# Antibody mutations against a Marinitoga AAA-ATPase-like domain-containing protein

Target sequence: MGLDEKYIKAIMYSYLVLTPYAMVKMEYPVENGYIDIAMFKRYEEVPYEAIIEVKYIKQKEYTEEKLKMKIKQAKEQIEKYKKSYELNTKNETMKKYIIVFVGKEAKYIEEIK

Starting antibody Fv, with heavy (H:) and light (L:) chains each numbered sequentially: VH: DVQLQESGPSLVKPSQTLSLTCSVTGDSISSHYWSWIRKFPGNRLEYMGYVYTAEYIYYNPSLKSRISITRDTSKNQYYLDLNSVTTEDTATYYCANAMFDYWGQGTLVTVSA VL: DIVLTQSPATLSVTPGNSVSLSCRASQSVFIYLHWYQQKSHESPRLLIKFSDYLDSGIPSRFSGSGSGTDFTLSINSVETEDFGMYFCQQLFSLPFTFGGGTKLEIK

A model of the two together, with the target as the first chain:
Amino acid sequence: MGLDEKYIKAIMYSYLVLTPYAMVKMEYPVENGYIDIAMFKRYEEVPYEAIIEVKYIKQKEYTEEKLKMKIKQAKEQIEKYKKSYELNTKNETMKKYIIVFVGKEAKYIEEIK
Amino acid sequence: DVQLQESGPSLVKPSQTLSLTCSVTGDSISSHYWSWIRKFPGNRLEYMGYVYTAEYIYYNPSLKSRISITRDTSKNQYYLDLNSVTTEDTATYYCANAMFDYWGQGTLVTVSA
Amino acid sequence: DIVLTQSPATLSVTPGNSVSLSCRASQSVFIYLHWYQQKSHESPRLLIKFSDYLDSGIPSRFSGSGSGTDFTLSINSVETEDFGMYFCQQLFSLPFTFGGGTKLEIK
């Protein structure tokens, strides 16, 4: 089994499920696609939920241009999901992140406002 | 408003069991998990564990076979028992709710011969 | 266990000035980090929950930021009532852990 985007998401899942304050859902369906990782609150008193869009670049294929392209793609996907009927009323309480991996390293992490 | 209050002895001899009660008002203890935390001399805080139901209990591995956390929903109380104490267990003991926005006022327990 | 390292250990400030306190985690805790104030002979007071959410009743001069491993508590225009100990706590994984604290004192 080689390193790929699916493997990276599985590693993230095994880590993110450690918190007792969230339910982690992978490939969560919304109106026009699937969110890579969604973290829903377990308790009403928790002020935030989160979504995370993950992109992957093989180490040997890495360039700055490819990184910028993946960042743009992830931001576009997040903006699309924000408009879905599942999320369009949650902008202030749904934190939105993009993460771009190069090999095993999280090369770029950004919160989208 | 939720209020928590610790009660129990302030002095315990080495090798004995430290037993504390947390009394909760303003909320039912059956809906969330409830925690014990202690603060040592020198300002070091240690999370001890929680109780939710008889099936869902957590104990810090550092305390593992010595600690027991139980509850009595009819009294709206939960309890800490710490066996085989030494002077290193001298600390201020706190109870707190799941969100840690409500804490008891703390009770100092001194372990001394 | 996830280690939280707070810096500086002591921070001296003249009232009216602003300060920032640091908490660094040994591995990612995402946004699951709380900040507390504790004055002598009192229980911890929750200030900021989940990195940047101000708890009810806390003055707006307090704010939090960060995600992952690096977190900051900021106090804008420190008041005399703000002096005391400040702790961070990670709530990402059990056992939950606390930082060693920063003492905020008058300069």

All structures and binding effects here are computed predictions that still need testing at the bench.

## 1. L:F50N + L:L91F

L:F50 lies against the target's Y21, V46 and P47 (target residues carry no prefix), while L:L91 touches Y21 and hydrogen-bonds to T19 through its backbone. Quick sanity check on this pair: predicted gain, loss, or wash?

A large loss, with no reliable pose. Asparagine may cover the nonpolar patch poorly, or phenylalanine may crowd Y21.

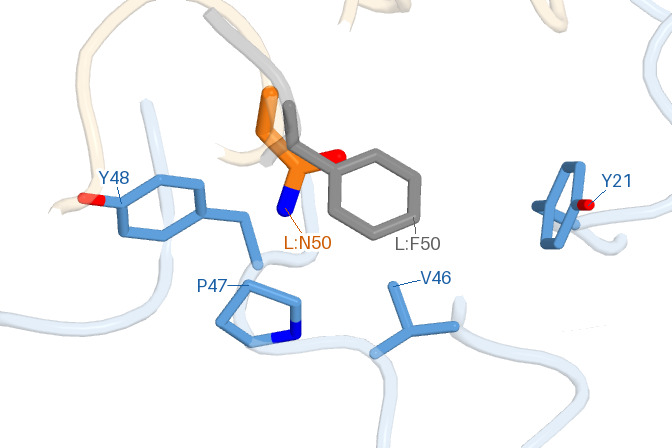
L:F50N overlaid on the starting pose near Y21, V46, P47 and Y48, with the old side chain gray, the new one orange and target residues blue. Throughout, dashed lines are the polar contacts of just the one model drawn; the text follows the consensus of the predictions, so the two can differ.

## 2. L:F30Y + L:Y53E

L:F30 nestles among M39, A50, I52 and Y97, and L:Y53 covers P47 and Y48. Do these mutations reduce predicted affinity?

Yes, sharply, and no convincing pose emerges. Either a hydroxyl in a greasy pocket or a charge replacing a ring could be responsible.

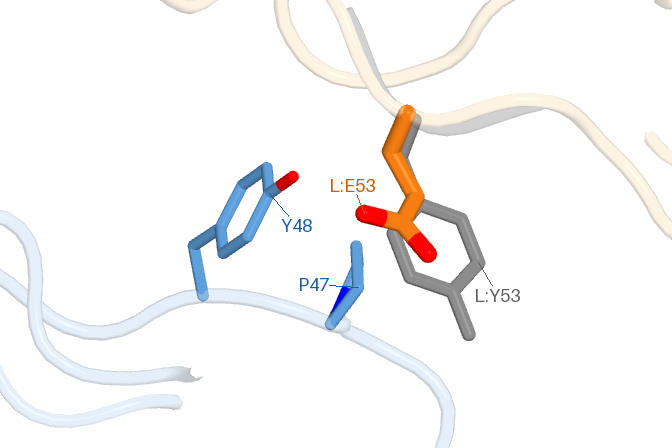
L:Y53E overlaid on the starting pose beside P47 and Y48.

## 3. H:M99L + L:S93R

H:M99, in CDR-H3, contacts E45 and V46, while L:S93, in CDR-L3, only grazes L18. Is predicted binding gained or reduced?

Gained, by a wide margin, making this mutant the running best. H:L99 trades V46 for Y21, and L:R93 rests against L18. L:F50 also reaches Y48, though L:D52 now sits near the like-charged E111. Better packing probably explains the gain, but neither mutation can claim it alone.

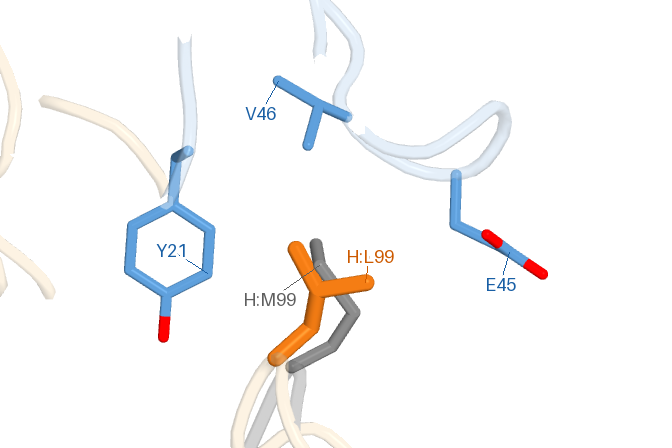
H:M99L with Y21, E45 and V46.

## 4. H:Y52F + H:Y56N

Neither of these CDR-H2 tyrosines has a lasting target contact. Which direction does predicted binding move?

Nowhere; it stays about flat, and the running best is kept. The replacements also stay clear of the target, which likely explains the indifference.

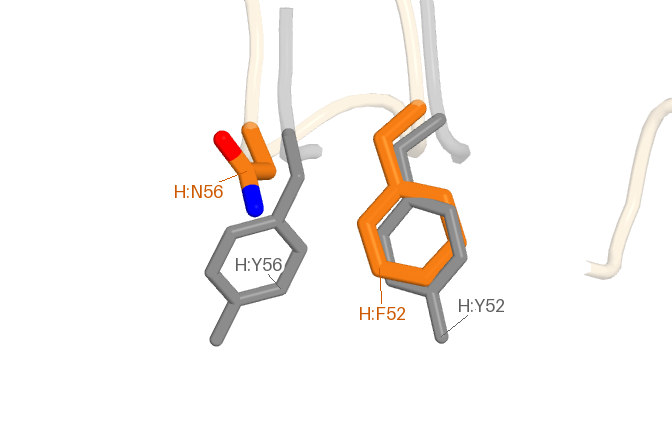
H:Y52F and H:Y56N, with no target residue close enough to draw.

## 5. H:H32G + L:F92L

H:H32 leans on Y43. L:F92 touches Y15, L16, L18 and T19, sharing a backbone-to-backbone hydrogen bond with T19. Where does this mutant stand against the running best in predicted binding?

Far behind. The antibody docks differently, with H:G32 off the target and L:L92 touching and backbone-bonding to Y13. Shrinking both side chains may undermine the original fit.

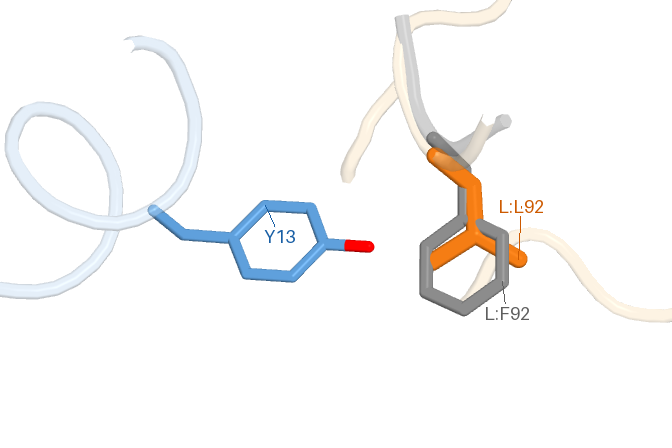
L:F92L near Y13, with the old binder overlaid on the new pose.

## 6. H:Y52F + L:F92L

This time the change to L:F92, along the Y15–T19 stretch, is paired with one at the noncontacting H:Y52. Predicted gain, loss, or wash?

A loss. The pose changes again, placing L:L92 at Y13, while H:F52 makes no steady contact. Leucine is the likelier cause, since H:Y52F was tolerated in mutant 4.

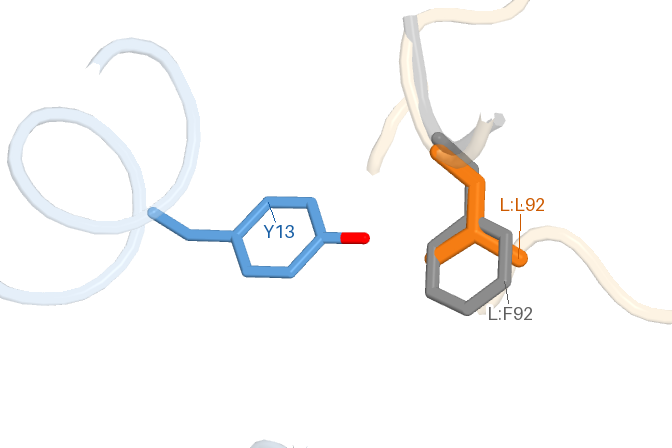
L:F92L beside Y13, with the old binder superimposed on the new pose.

## 7. H:W34A + H:Y52F

Neither H:W34, in CDR-H1, nor H:Y52 steadily touches the target. Does the pair reduce predicted affinity?

Yes, greatly. H:F52 reaches Y43, L:R93 engages Y15 and L:F92 adds a backbone bond to T19. However, H:H32 loses Y43, L:L91 its T19 bond, and L:F92 its L18 contact. The tryptophan probably supports the antibody's fold from within.

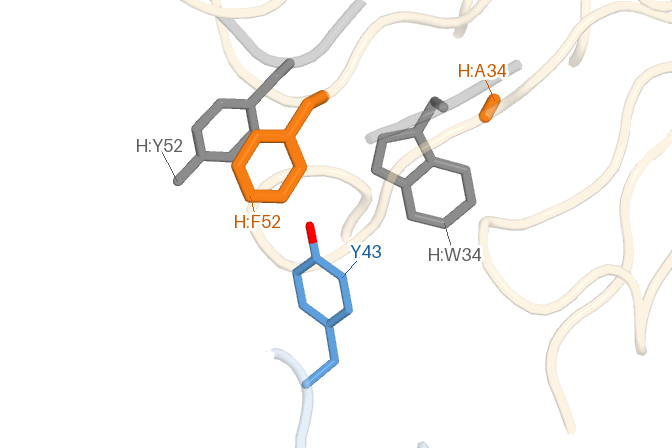
H:Y52F and H:W34A with Y43.

## 8. H:H32G + H:Y52F

H:H32 touches Y43, whereas H:Y52 stands clear of the target. Is predicted binding gained or reduced?

Much reduced. Neither new residue holds a contact, L:L91 loses its T19 bond, and L:F92 leaves L18. Easing the L:D52–E111 repulsion does not compensate. Glycine may both uncover Y43 and loosen CDR-H1.

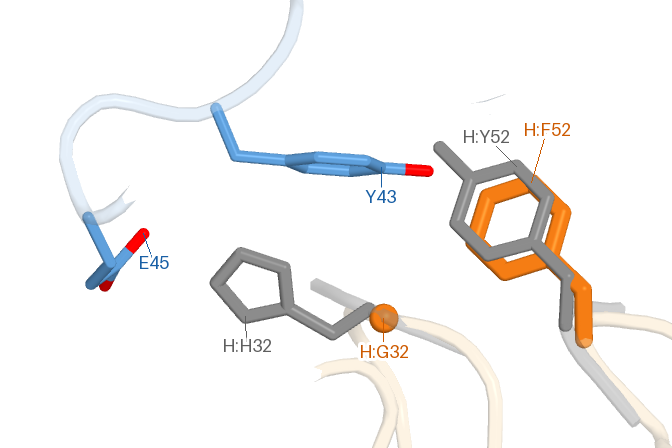
H:H32G and H:Y52F with Y43 and E45.

## 9. L:S28D + L:R93Y

The backbone of L:S28 hydrogen-bonds to Y15, and L:R93 lies against L18. Which way does predicted binding move?

Steeply downward. In a different pose, L:D28 has no stable partner and L:Y93 merely brushes R42. The pair appears to disrupt the hold on the Y15–L18 helix.

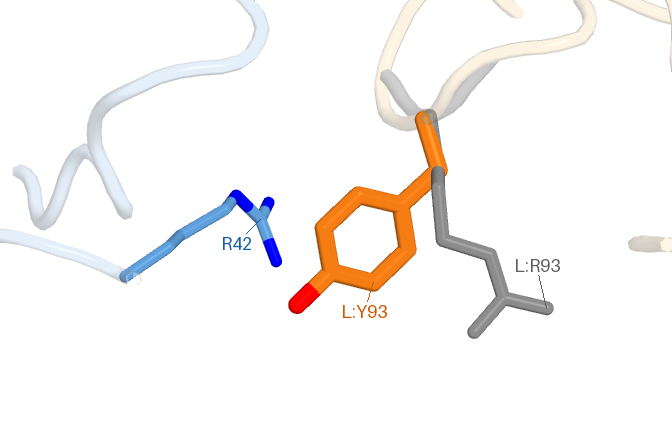
L:R93Y near R42, with the old binder overlaid on the new pose.

## 10. L:S28F + L:D52V

L:S28 bonds to Y15. L:D52 touches and hydrogen-bonds to Y48 and forms a salt bridge with K95, close to E111. Where does this mutant stand in predicted binding?

Far behind the running best. The pose shifts: L:F28 meets I52, Y97, I99 and I109, L:V52 meets P47, and L:F30 adds Y48, E49 and K95. Meanwhile L:Q27 loses Y15, L:I31 loses K95, and H:H32 loses Y43. The new packing apparently cannot replace the polar anchors.

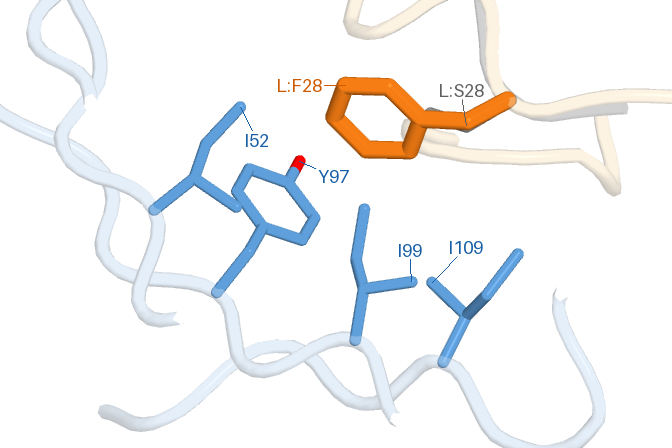
L:S28F with I52, Y97, I99 and I109, with the old binder overlaid on the new pose.

## 11. L:Y32Q + L:Y53W

L:Y32 sits against T19, Y21 and M39, and L:Y53 against P47 and Y48. Predicted gain, loss, or wash?

Roughly a wash, so the running best stays. The pose differs, though: L:Q32 touches A10 and Y13 and hydrogen-bonds to S14 and the A10 backbone. L:W53 contacts M1, L3, Y7 and I11, bonding to the M1 backbone. The tie therefore says little about their fit at the original site.

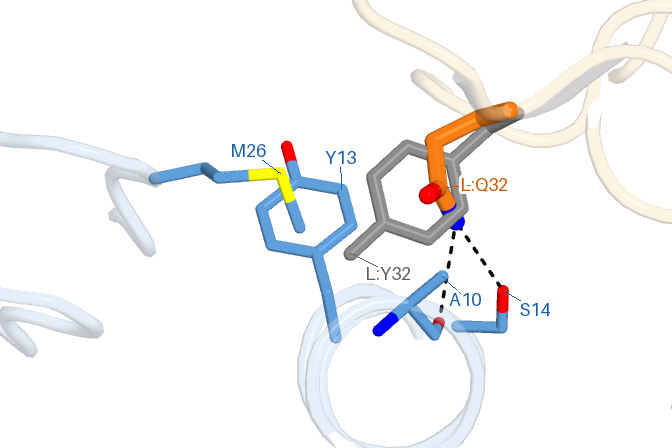
L:Y32Q with A10, Y13, S14 and M26, with the old binder overlaid on the new pose.

## 12. H:H32N + L:F30I

H:H32 rests on Y43, and L:F30 fills the pocket of M39, A50, I52 and Y97. Do these mutations reduce predicted affinity?

Yes. H:N32 only skims Y43, L:I30 reaches just L16 and M39, and L:I31 loses K95, although L:D52 moves clear of E111. Both replacements seem too small for their sites.

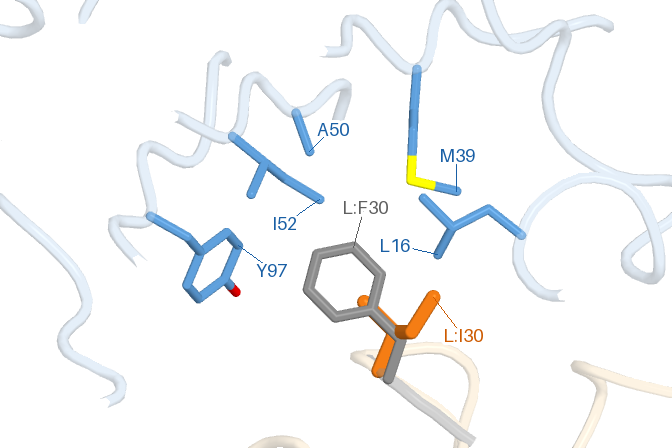
L:F30I with L16, M39, A50, I52 and Y97.

## 13. H:L99K + L:F92W

H:L99 contacts Y21 and E45, while L:F92 lines the Y15–T19 stretch. Is predicted binding gained or reduced?

Heavily reduced, with no trustworthy pose. Despite the nearby E45, lysine may be costly to bury beside Y21, or tryptophan may be too bulky.

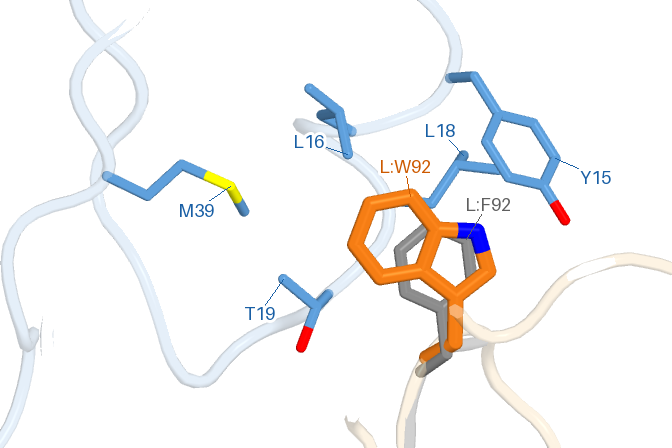
L:F92W overlaid on the running best's pose near Y15, L16, L18, T19 and M39.

## 14. L:Y53F + L:F92Y

L:Y53, over P47 and Y48, gives up a hydroxyl, and L:F92, along Y15–T19, acquires one. Which direction does predicted binding move?

Downward. The antibody settles differently, with L:F53 on Y7 and L:Y92 touching and backbone-bonding to Y13. The original site may disfavor a polar tip at L:92, though L:Y53F could also contribute.

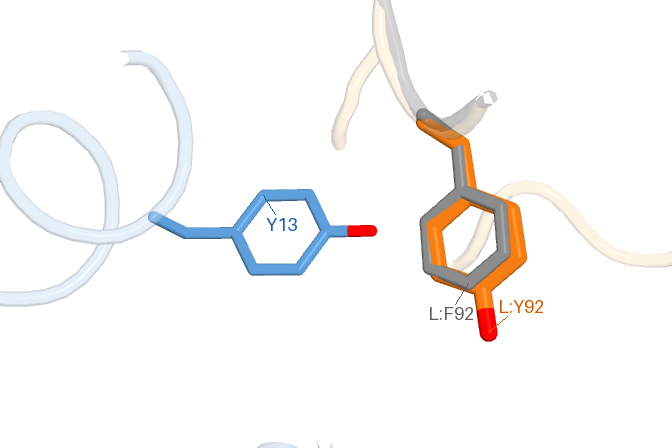
L:F92Y near Y13, with the old binder overlaid on the new pose.

## 15. L:Y32F + L:F92M

L:Y32 touches T19, Y21 and M39, and L:F92 touches Y15, L16, L18 and T19. Where does this mutant stand in predicted binding?

Ahead, and it becomes the running best. L:F32 keeps the same partners, while L:M92 gives up L18 but retains the rest, including the T19 backbone bond. Shedding a hydroxyl may ease burial, and flexible methionine may fit more comfortably, but the two effects cannot be separated.

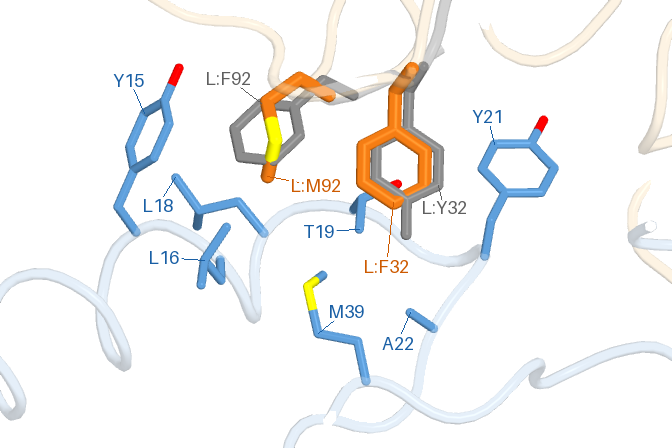
L:F92M and L:Y32F with Y15, L16, L18, T19, Y21, A22 and M39.

## 16. H:S28E + H:Y52F

Neither H:S28, in CDR-H1, nor H:Y52 holds a target contact. Predicted gain, loss, or wash?

A loss. Both replacements remain away from the target, so the contacts offer no explanation.

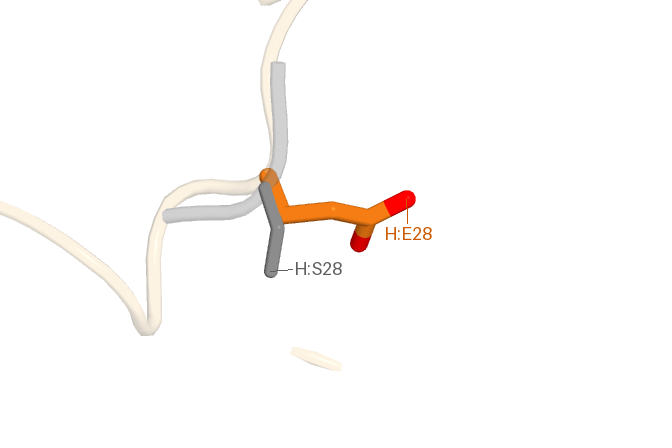
H:S28E, with no target residue close enough to draw.

## 17. H:H32G + H:Y52F

This pair returns on the updated running best, where H:H32 still touches Y43 and H:Y52 has no steady partner. Does it reduce predicted affinity?

Yes, strongly. The Y43 contact disappears and H:F52 adds none. Every mutant replacing H:H32 has fallen behind, suggesting that the histidine matters, although it never changes alone.

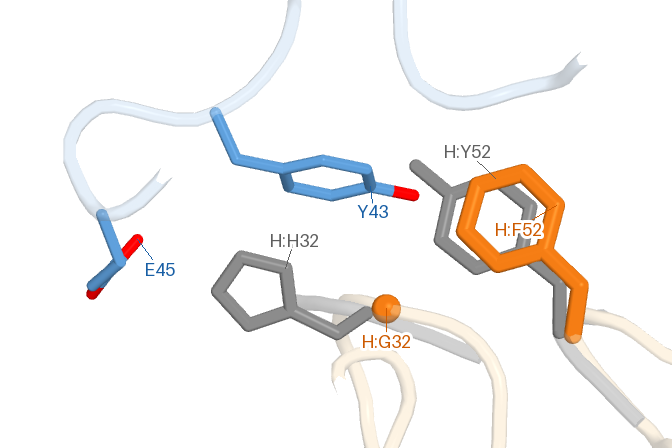
H:H32G and H:Y52F near Y43 and E45.

## 18. L:S51T + L:M92L

L:S51, in CDR-L2, has no lasting contact, while L:M92 touches Y15, L16 and T19. Is predicted binding gained or reduced?

Greatly reduced. L:L92 keeps those partners and the T19 backbone bond, L:T51 gains none, and framework residue L:S67 loses Y97. The contacts hardly explain so large a drop, though leucine at L:92 also accompanied the earlier losses in mutants 5 and 6.

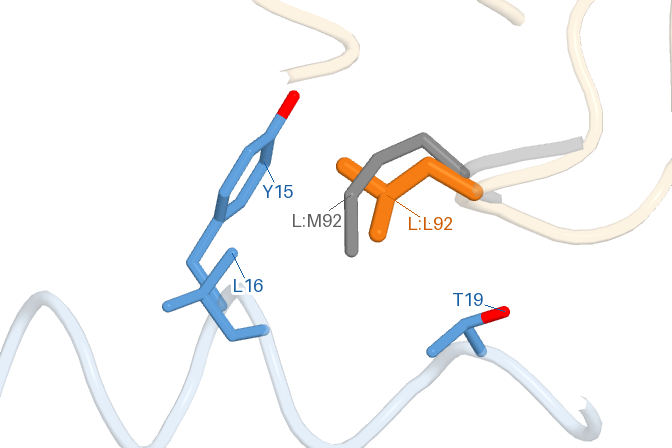
L:M92L with Y15, L16 and T19.

## What this target wants from a binder

The best design overall is mutant 15, carrying H:M99L + L:Y32F + L:F92M + L:S93R. It has a confidently modelled interface and is predicted to bind far better than the starting antibody.

Its sequence: VH: DVQLQESGPSLVKPSQTLSLTCSVTGDSISSHYWSWIRKFPGNRLEYMGYVYTAEYIYYNPSLKSRISITRDTSKNQYYLDLNSVTTEDTATYYCANALFDYWGQGTLVTVSA VL: DIVLTQSPATLSVTPGNSVSLSCRASQSVFIFLHWYQQKSHESPRLLIKFSDYLDSGIPSRFSGSGSGTDFTLSINSVETEDFGMYFCQQLMRLPFTFGGGTKLEIK

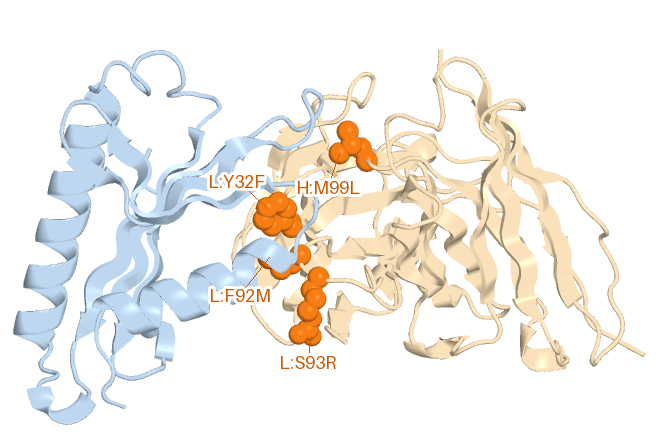
The final complex, with the target pale blue, the binder pale orange and side chains that differ from the start as orange spheres.

The predictions favor a largely nonpolar interface dominated by the light chain. L:F30 fills the M39/A50/I52/Y97 pocket, and rings at L:50 and L:53 cover P47 and Y48. Y21 is surrounded by L:F32, L:F50, L:L91, L:F96 and H:L99, and bonded by the H:A98 backbone. Along the Y15–T19 stretch, the favored combination has methionine at L:92 and arginine's long side chain at L:93.

They also favor keeping the polar anchors: L:Q27 and L:S28 at Y15, the L:91 and L:92 backbones at T19, and L:D52 at Y48 and K95. H:H32 and H:Y33 cover Y43, with H:W34 probably supporting them.

The changes to avoid, on these predictions, are leucine, tyrosine or tryptophan at L:92, smaller residues at H:32 or H:34, replacements of L:F30 or L:S28, and polar or charged residues at the nonpolar contacts L:50, L:53 and H:99. Because every mutant pairs two mutations, each single-position preference remains an inference.